Antibody Fv variants against a Sphingobium DnaA C-terminal domain-containing protein

The binder covered a mostly helical surface on a Sphingobium protein containing a chromosomal replication initiator DnaA C-terminal domain. The patch was rich in arginine, with exposed leucine, tyrosine and valine side chains and acidic residues in the adjoining loops. All structures and binding effects described here, however plausible, were computed rather than measured.

Target sequence: MVERKQYCRQCEARVTLTEASRCASRFCKVKQDWPVTSARYTSPELLAVVANAELVICRLIFRAADGSSDKVAAIRGSSTARGLCDIRMAIIHEAKRLEYSYHKIARAMNRAHPTVMHGHRISRRLYVDDADFRARCDALSVEAA

Starting Fv: VH: EVQLVESGGGLIQPGGSLRLSCAASGFTFSRYEMSWVRQAPGKGLEWVSVIYRTKSTYYADSVKGRFTISRDNSKNTLYLQMNSLRAEDTAVYYCARQPYYFGMDVWGQGTTVTVSS VL: DIQLTQSPSFLSASVGDRVTITCRASQGIDFDLAWYQQKPGKAPKLLIYAASKLASGVPSRFSGSGSGTEFTLTISSLQPEDFATYYCLHSGNESTFGLGTKVEIK

The prefixes H: and L: mark the binder's heavy and light chains, and unprefixed residues belong to the target. Numbering is sequential along each chain.

The first variant was H:Arg53→Thr + H:Ser56→Asp + H:Phe102→Met. In CDR-H2, H:Arg53 had formed a salt bridge with Glu94 and a hydrogen bond with Ser141 while lying against the like-charged Arg97, and H:Ser56 had hydrogen-bonded to Glu99. In CDR-H3, H:Phe102 had rested on Tyr127, Val128 and Arg134. The variant was a far poorer predicted binder than the start. It could not be placed reliably, although an aspartate beside Glu99 suggested charge repulsion.

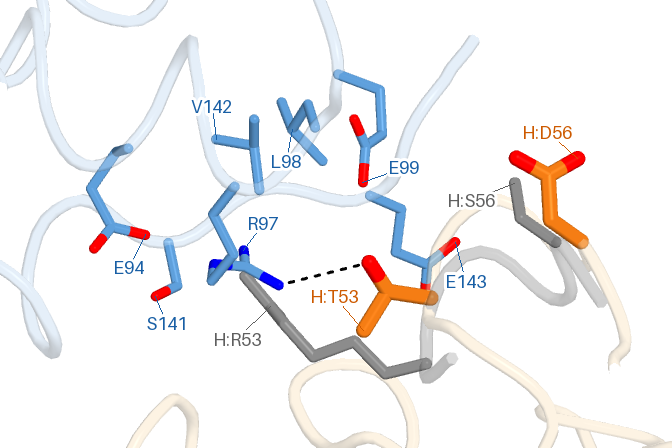
H:Arg53→Thr and H:Ser56→Asp near Glu94, Arg97 and Glu99, with old side chains gray, new ones orange and target residues blue. The close-ups each come from a single predicted structure, whose polar contacts are dashed; a bond that most other predictions lack is treated as absent in the text.

Next came H:Arg31→Lys + H:Arg53→Thr + H:Tyr101→Trp. H:Arg31 in CDR-H1 had paired with Glu143, and H:Arg53 with Glu94. H:Tyr101 in CDR-H3 had sat among His93, Arg124, Tyr127 and Val128, hydrogen-bonding to the arginine. The predicted effect was strongly negative. No dependable structure emerged, so crowding by the larger tryptophan was only a possibility.

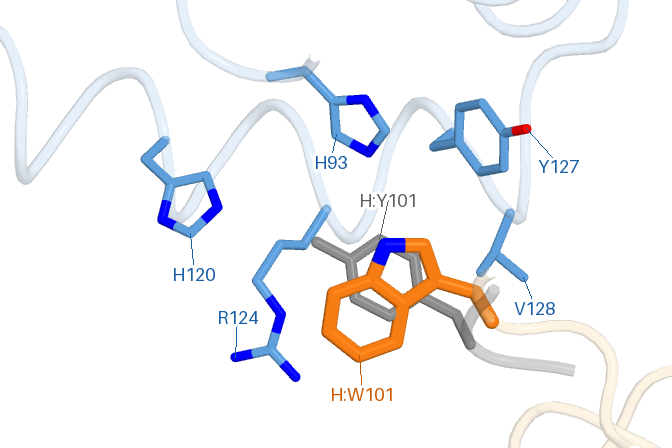
H:Tyr101→Trp among His93, Arg124, Tyr127 and Val128.

H:Thr54→Ile + H:Tyr101→Ile + L:Asp32→Asn altered the same tyrosine, a CDR-H2 threonine that touched Leu98 and hydrogen-bonded to Glu99, and a CDR-L1 aspartate paired with Arg124. It greatly underperformed the start in silico. Its binding mode was uncertain, but removing a charge and a hydroxyl that both served Arg124 may have contributed.

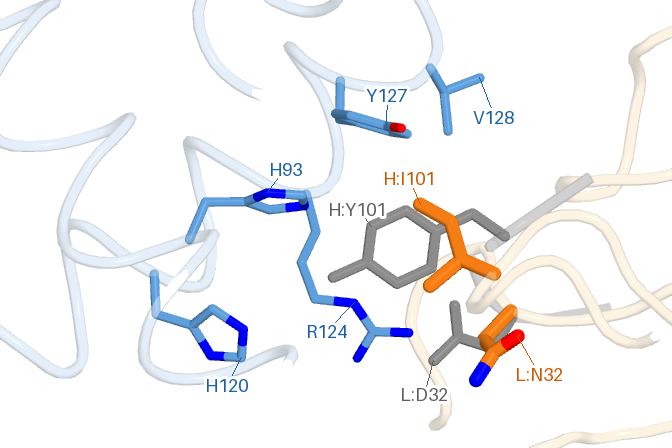
H:Tyr101→Ile and L:Asp32→Asn beside His93, Arg124 and Tyr127.

Still from the start, H:Arg53→Phe + H:Tyr101→Glu + L:Ser52→Asp replaced the arginine beside Arg97, the tyrosine beside Arg124 and a CDR-L2 serine with no consistent partner. This was a better predicted binder and became the working design. H:Phe53 lay against Arg97, Leu98 and Ala144. H:Glu101 hydrogen-bonded to His93, formed a salt bridge with Arg124 and still touched Tyr127, while L:Asp52 paired with Arg125. Adding acids opposite arginines and removing a positive charge near Arg97 probably outweighed the losses, which included the Glu94 salt bridge and the one between L:Asp30 and Arg124. No single change could be credited.

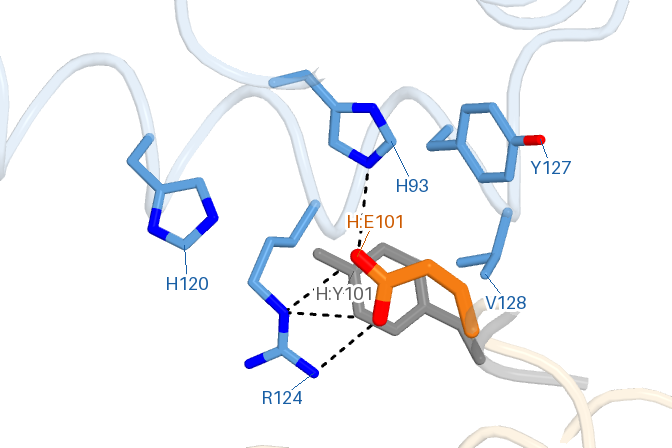
H:Tyr101→Glu with His93, Arg124 and Tyr127.

H:Phe53→Arg + H:Ser56→Gly + H:Glu101→Asp restored the arginine where the ring met Arg97, Leu98 and Ala144, removed a hydroxyl bonded to Glu99, and shortened the acid spanning His93 and Arg124. Against the working design, the predicted effect was large and negative. The complex was too uncertain to interpret, though aspartate may have lacked the reach to serve both partners.

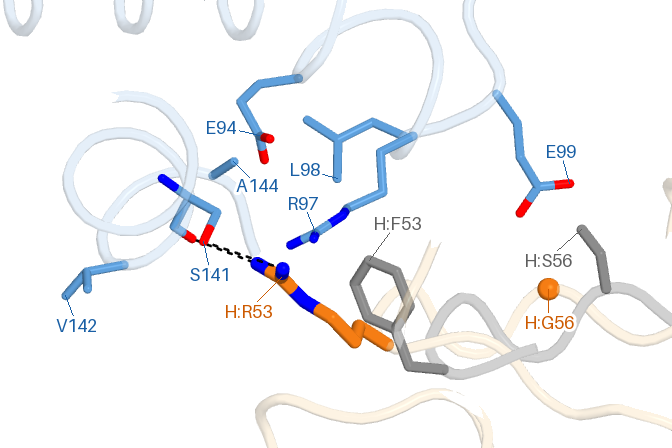
H:Phe53→Arg and H:Ser56→Gly near Arg97, Leu98 and Glu99.

In H:Tyr52→Lys + L:Asn93→Asp + L:Glu94→Lys, the CDR-H2 tyrosine had only grazed Glu99, and neither CDR-L3 residue had held a lasting contact with the target. The variant outperformed the working design in silico by a wide margin and replaced it. H:Lys52 also just brushed Glu99, and the light-chain pair still had no regular partners, so the contacts did not explain the gain. Longer-range electrostatics or loop shape may have played a part.

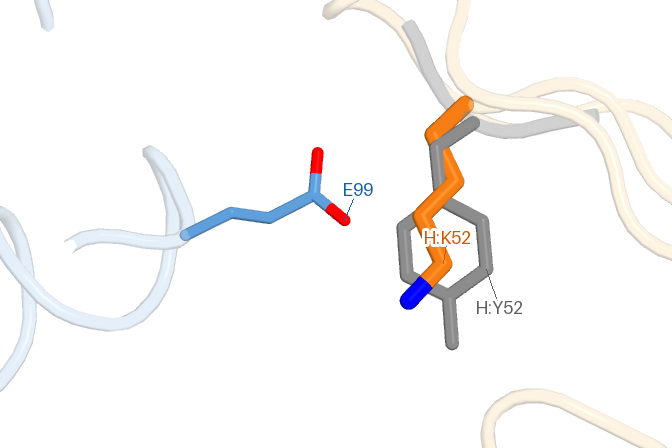
H:Tyr52→Lys beside Glu99.

H:Tyr100→Val + L:Asp30→Gln + L:Asp32→Glu followed. H:Tyr100 in CDR-H3 had lain across His93 and Arg97. In CDR-L1, L:Asp30 by now paired with Arg121, and L:Asp32 still paired with Arg124. The result was a poorer predicted binder. Valine reached Arg97 but not His93, and glutamine only skimmed Arg121 and Arg124, while L:Glu32 kept the Arg124 salt bridge. Reduced packing and the lost Arg121 pairing were the likely costs.

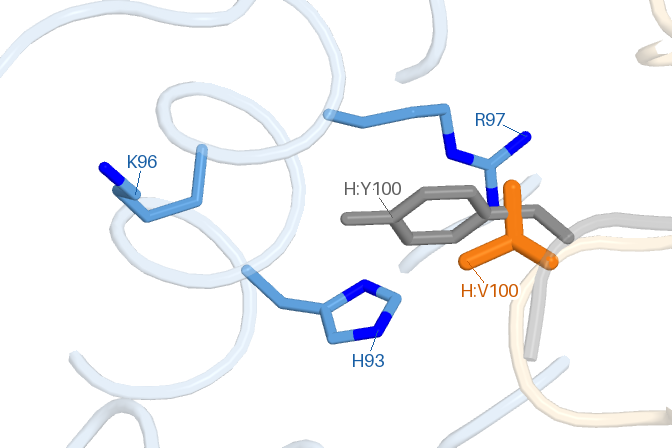
H:Tyr100→Val with His93, Lys96 and Arg97.

H:Thr54→Asn + L:Phe31→Leu + L:Asp52→Ser changed the threonine at Leu98 and Glu99, a CDR-L1 ring resting on Arg124 and Arg125, and the acid paired with Arg125. It underperformed heavily in silico and had no trustworthy placement. Arg125 stood to lose both an aromatic neighbour and a countercharge, which might have mattered.

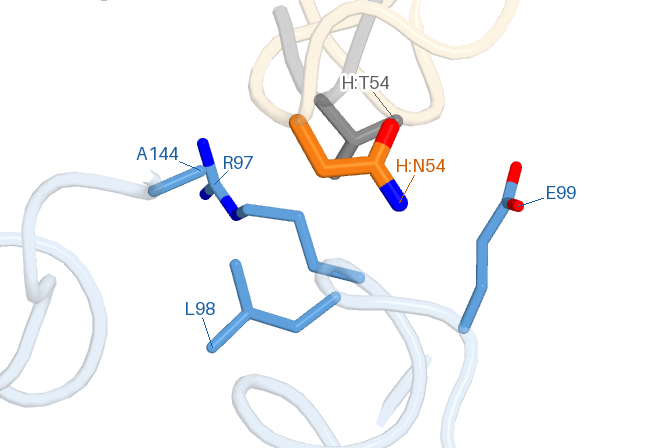
H:Thr54→Asn near Arg97, Leu98 and Glu99.

H:Tyr100→Lys + L:Phe31→Gly + L:Asp52→Glu revisited those two partners of Arg125, along with the tyrosine on His93 and Arg97. The predicted effect was sharply negative, and the new contacts could not be established. Lysine would plausibly be repelled near Arg97, and glycine offered no side chain to cover the other arginines.

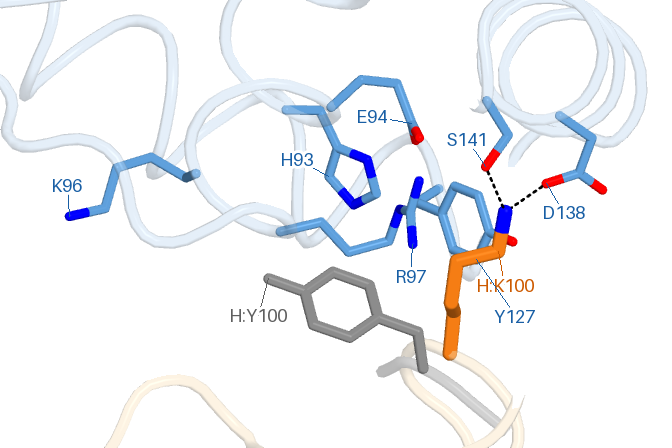
H:Tyr100→Lys with His93, Glu94, Lys96 and Arg97.

Before H:Ser56→Asp + H:Phe102→Ile + L:Asp30→Glu, the serine had bonded to Glu99, the phenylalanine had covered Tyr127 and Arg134, and the aspartate had paired with Arg121. The variant was a much poorer predicted binder. H:Asp56 pressed against the like-charged Glu99, which gained a salt bridge to H:Lys52 but lost its hydrogen bond to H:Thr54. H:Ile102 made no persistent contact, H:Phe53 left Ala144, and L:Glu30 switched to Arg124. Repulsion and lost packing seemed to outweigh the new pairings.

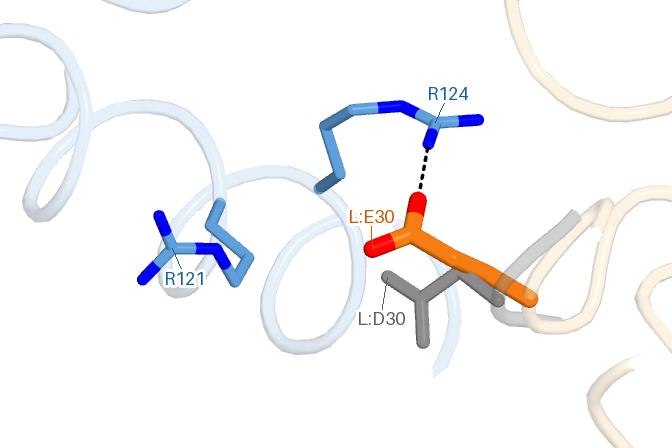
L:Asp30→Glu with Arg121 and Arg124.

H:Arg31→Lys + H:Thr54→Trp + L:Asp32→Tyr involved an arginine that now only brushed Arg97, Ser141 and Glu143, the threonine at Leu98 and Glu99, and an acid paired with Arg124. In silico it underperformed severely. The lysine stayed marginal, tryptophan leaned on Arg97 and Leu98 without bonding to Glu99, and tyrosine lay against Arg124 with a hydrogen bond in place of the salt bridge. Added bulk apparently did not repay the lost polar interactions.

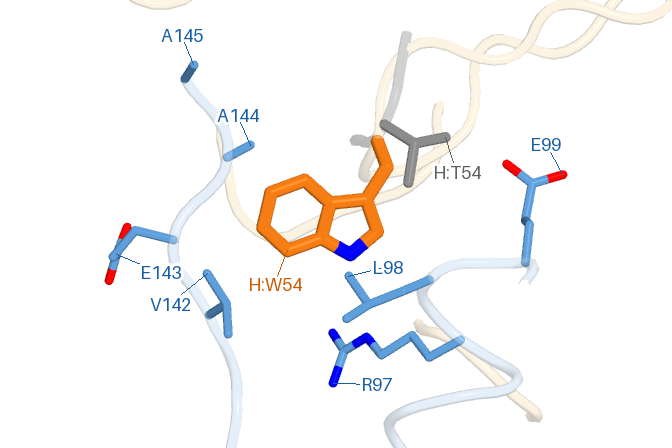
H:Thr54→Trp near Arg97, Leu98 and Glu99.

H:Tyr100→Ser + L:Asp32→Trp + L:Asp52→Glu replaced the ring on His93 and Arg97 and the aspartates facing Arg124 and Arg125. A large negative effect was predicted. Serine scarcely reached Arg97. Tryptophan touched Arg124 and Val128 but supplied no countercharge, and L:Phe31 came off Arg124. Since L:Glu52 retained the Arg125 salt bridge, the other two changes were the likelier causes.

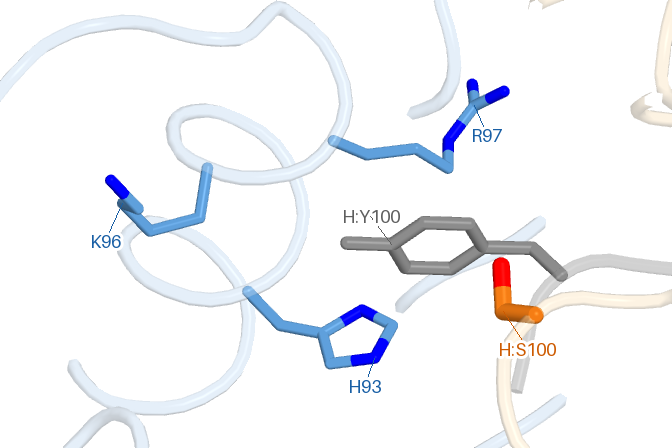
H:Tyr100→Ser beside His93, Lys96 and Arg97.

In H:Arg31→Pro + H:Lys52→Ser + H:Tyr58→Asn, the arginine had made its glancing contacts around Glu143, the lysine had grazed Glu99, and the CDR-H2 tyrosine had hydrogen-bonded to Glu99. This variant underperformed the working design in silico. H:Ser52 gained a hydrogen bond to Glu99, but neither proline nor asparagine held on to the target. The new bond may not have offset losing the tyrosine's reach and two positive charges near acidic loops.

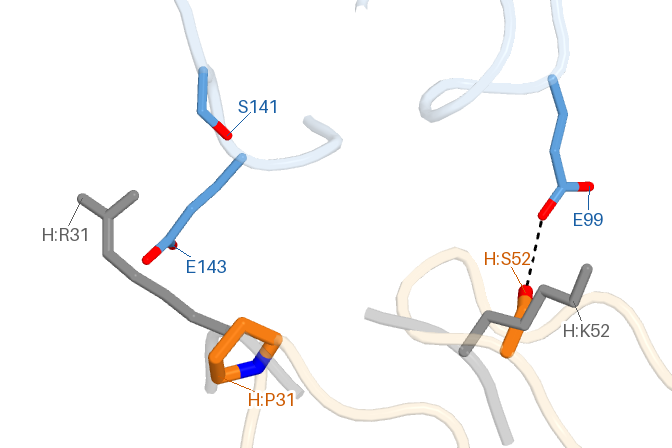
H:Arg31→Pro and H:Lys52→Ser with Glu99, Ser141 and Glu143.

H:Tyr100→Ile + L:Phe31→Val + L:Lys53→Tyr exchanged the ring on His93 and Arg97, the ring on Arg124 and Arg125, and a CDR-L2 lysine paired with Asp129. It was a far poorer predicted binder, and its position on the target remained unresolved. Branched aliphatic side chains may have been weak substitutes for flat rings against arginine, and tyrosine could not form the lysine's salt bridge.

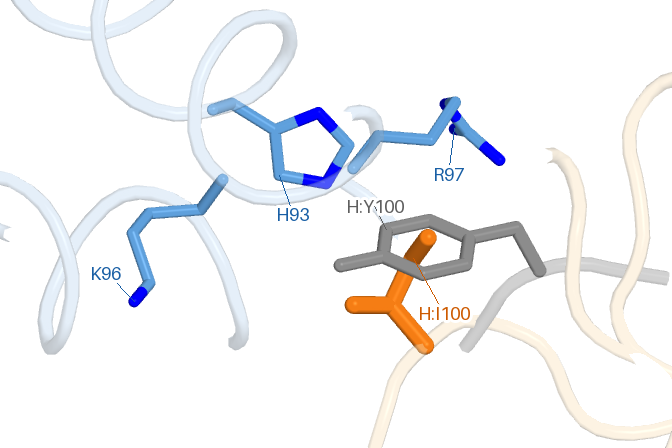
H:Tyr100→Ile near His93, Lys96 and Arg97.

H:Phe102→Leu + L:Asp30→Tyr + L:Phe31→Gln altered the ring on Tyr127 and Arg134, the acid at Arg121, and the ring on Arg124 and Arg125. Its predicted effect was strongly negative. Without a credible model of the complex, the loss of two phenylalanines and a countercharge was only a tentative explanation.

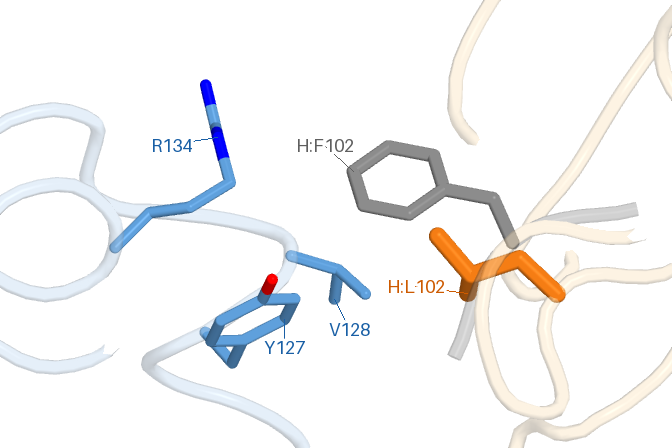
H:Phe102→Leu, laid onto the working design's pose, with Tyr127, Val128 and Arg134.

The best design overall was the sixth variant, carrying H:Tyr52→Lys + H:Arg53→Phe + H:Tyr101→Glu + L:Ser52→Asp + L:Asn93→Asp + L:Glu94→Lys. It was a far better predicted binder than the start, with moderate confidence in its modelled interface.

Final Fv: VH: EVQLVESGGGLIQPGGSLRLSCAASGFTFSRYEMSWVRQAPGKGLEWVSVIKFTKSTYYADSVKGRFTISRDNSKNTLYLQMNSLRAEDTAVYYCARQPYEFGMDVWGQGTTVTVSS VL: DIQLTQSPSFLSASVGDRVTITCRASQGIDFDLAWYQQKPGKAPKLLIYAADKLASGVPSRFSGSGSGTEFTLTISSLQPEDFATYYCLHSGDKSTFGLGTKVEIK

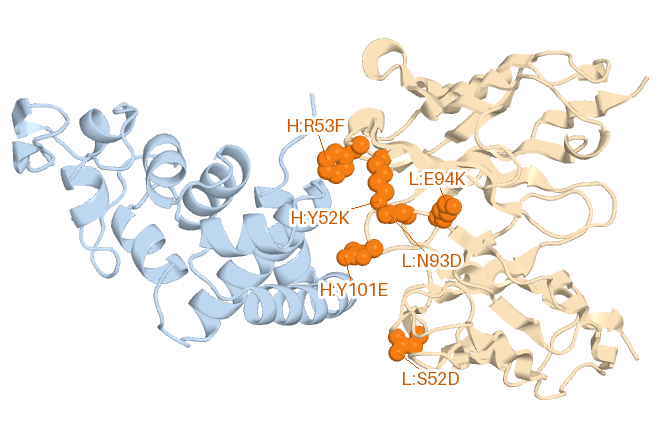
The whole final complex, with the target pale blue, the binder pale orange and side chains that differ from the start as orange spheres.

The predictions favored a binder that met the target's arginines with acids: L:Asp30 at Arg121, L:Asp32 and H:Glu101 at Arg124, and L:Asp52 at Arg125, with L:Lys53 answering Asp129. They also favored aromatic rings over the exposed helical side chains, namely H:Phe53 on Arg97 and Leu98, H:Tyr100 on His93 and Arg97, H:Phe102 on Tyr127 and Arg134, and L:Phe31 on Arg124 and Arg125. Around Glu99 they favored the hydroxyls of H:Thr54, H:Ser56 and H:Tyr58. H:Lys52, L:Asp93 and L:Lys94 were favored as a set despite little direct contact.

Because every variant combined changes, these preferences were inferred from groups. On that evidence, the predictions argued against replacing those four rings with nonaromatic side chains, putting an acid beside Glu99 or a positive charge against Arg97, shortening H:Glu101, and trading the salt bridge of L:Asp32 or the hydrogen bond of H:Thr54 for bulk.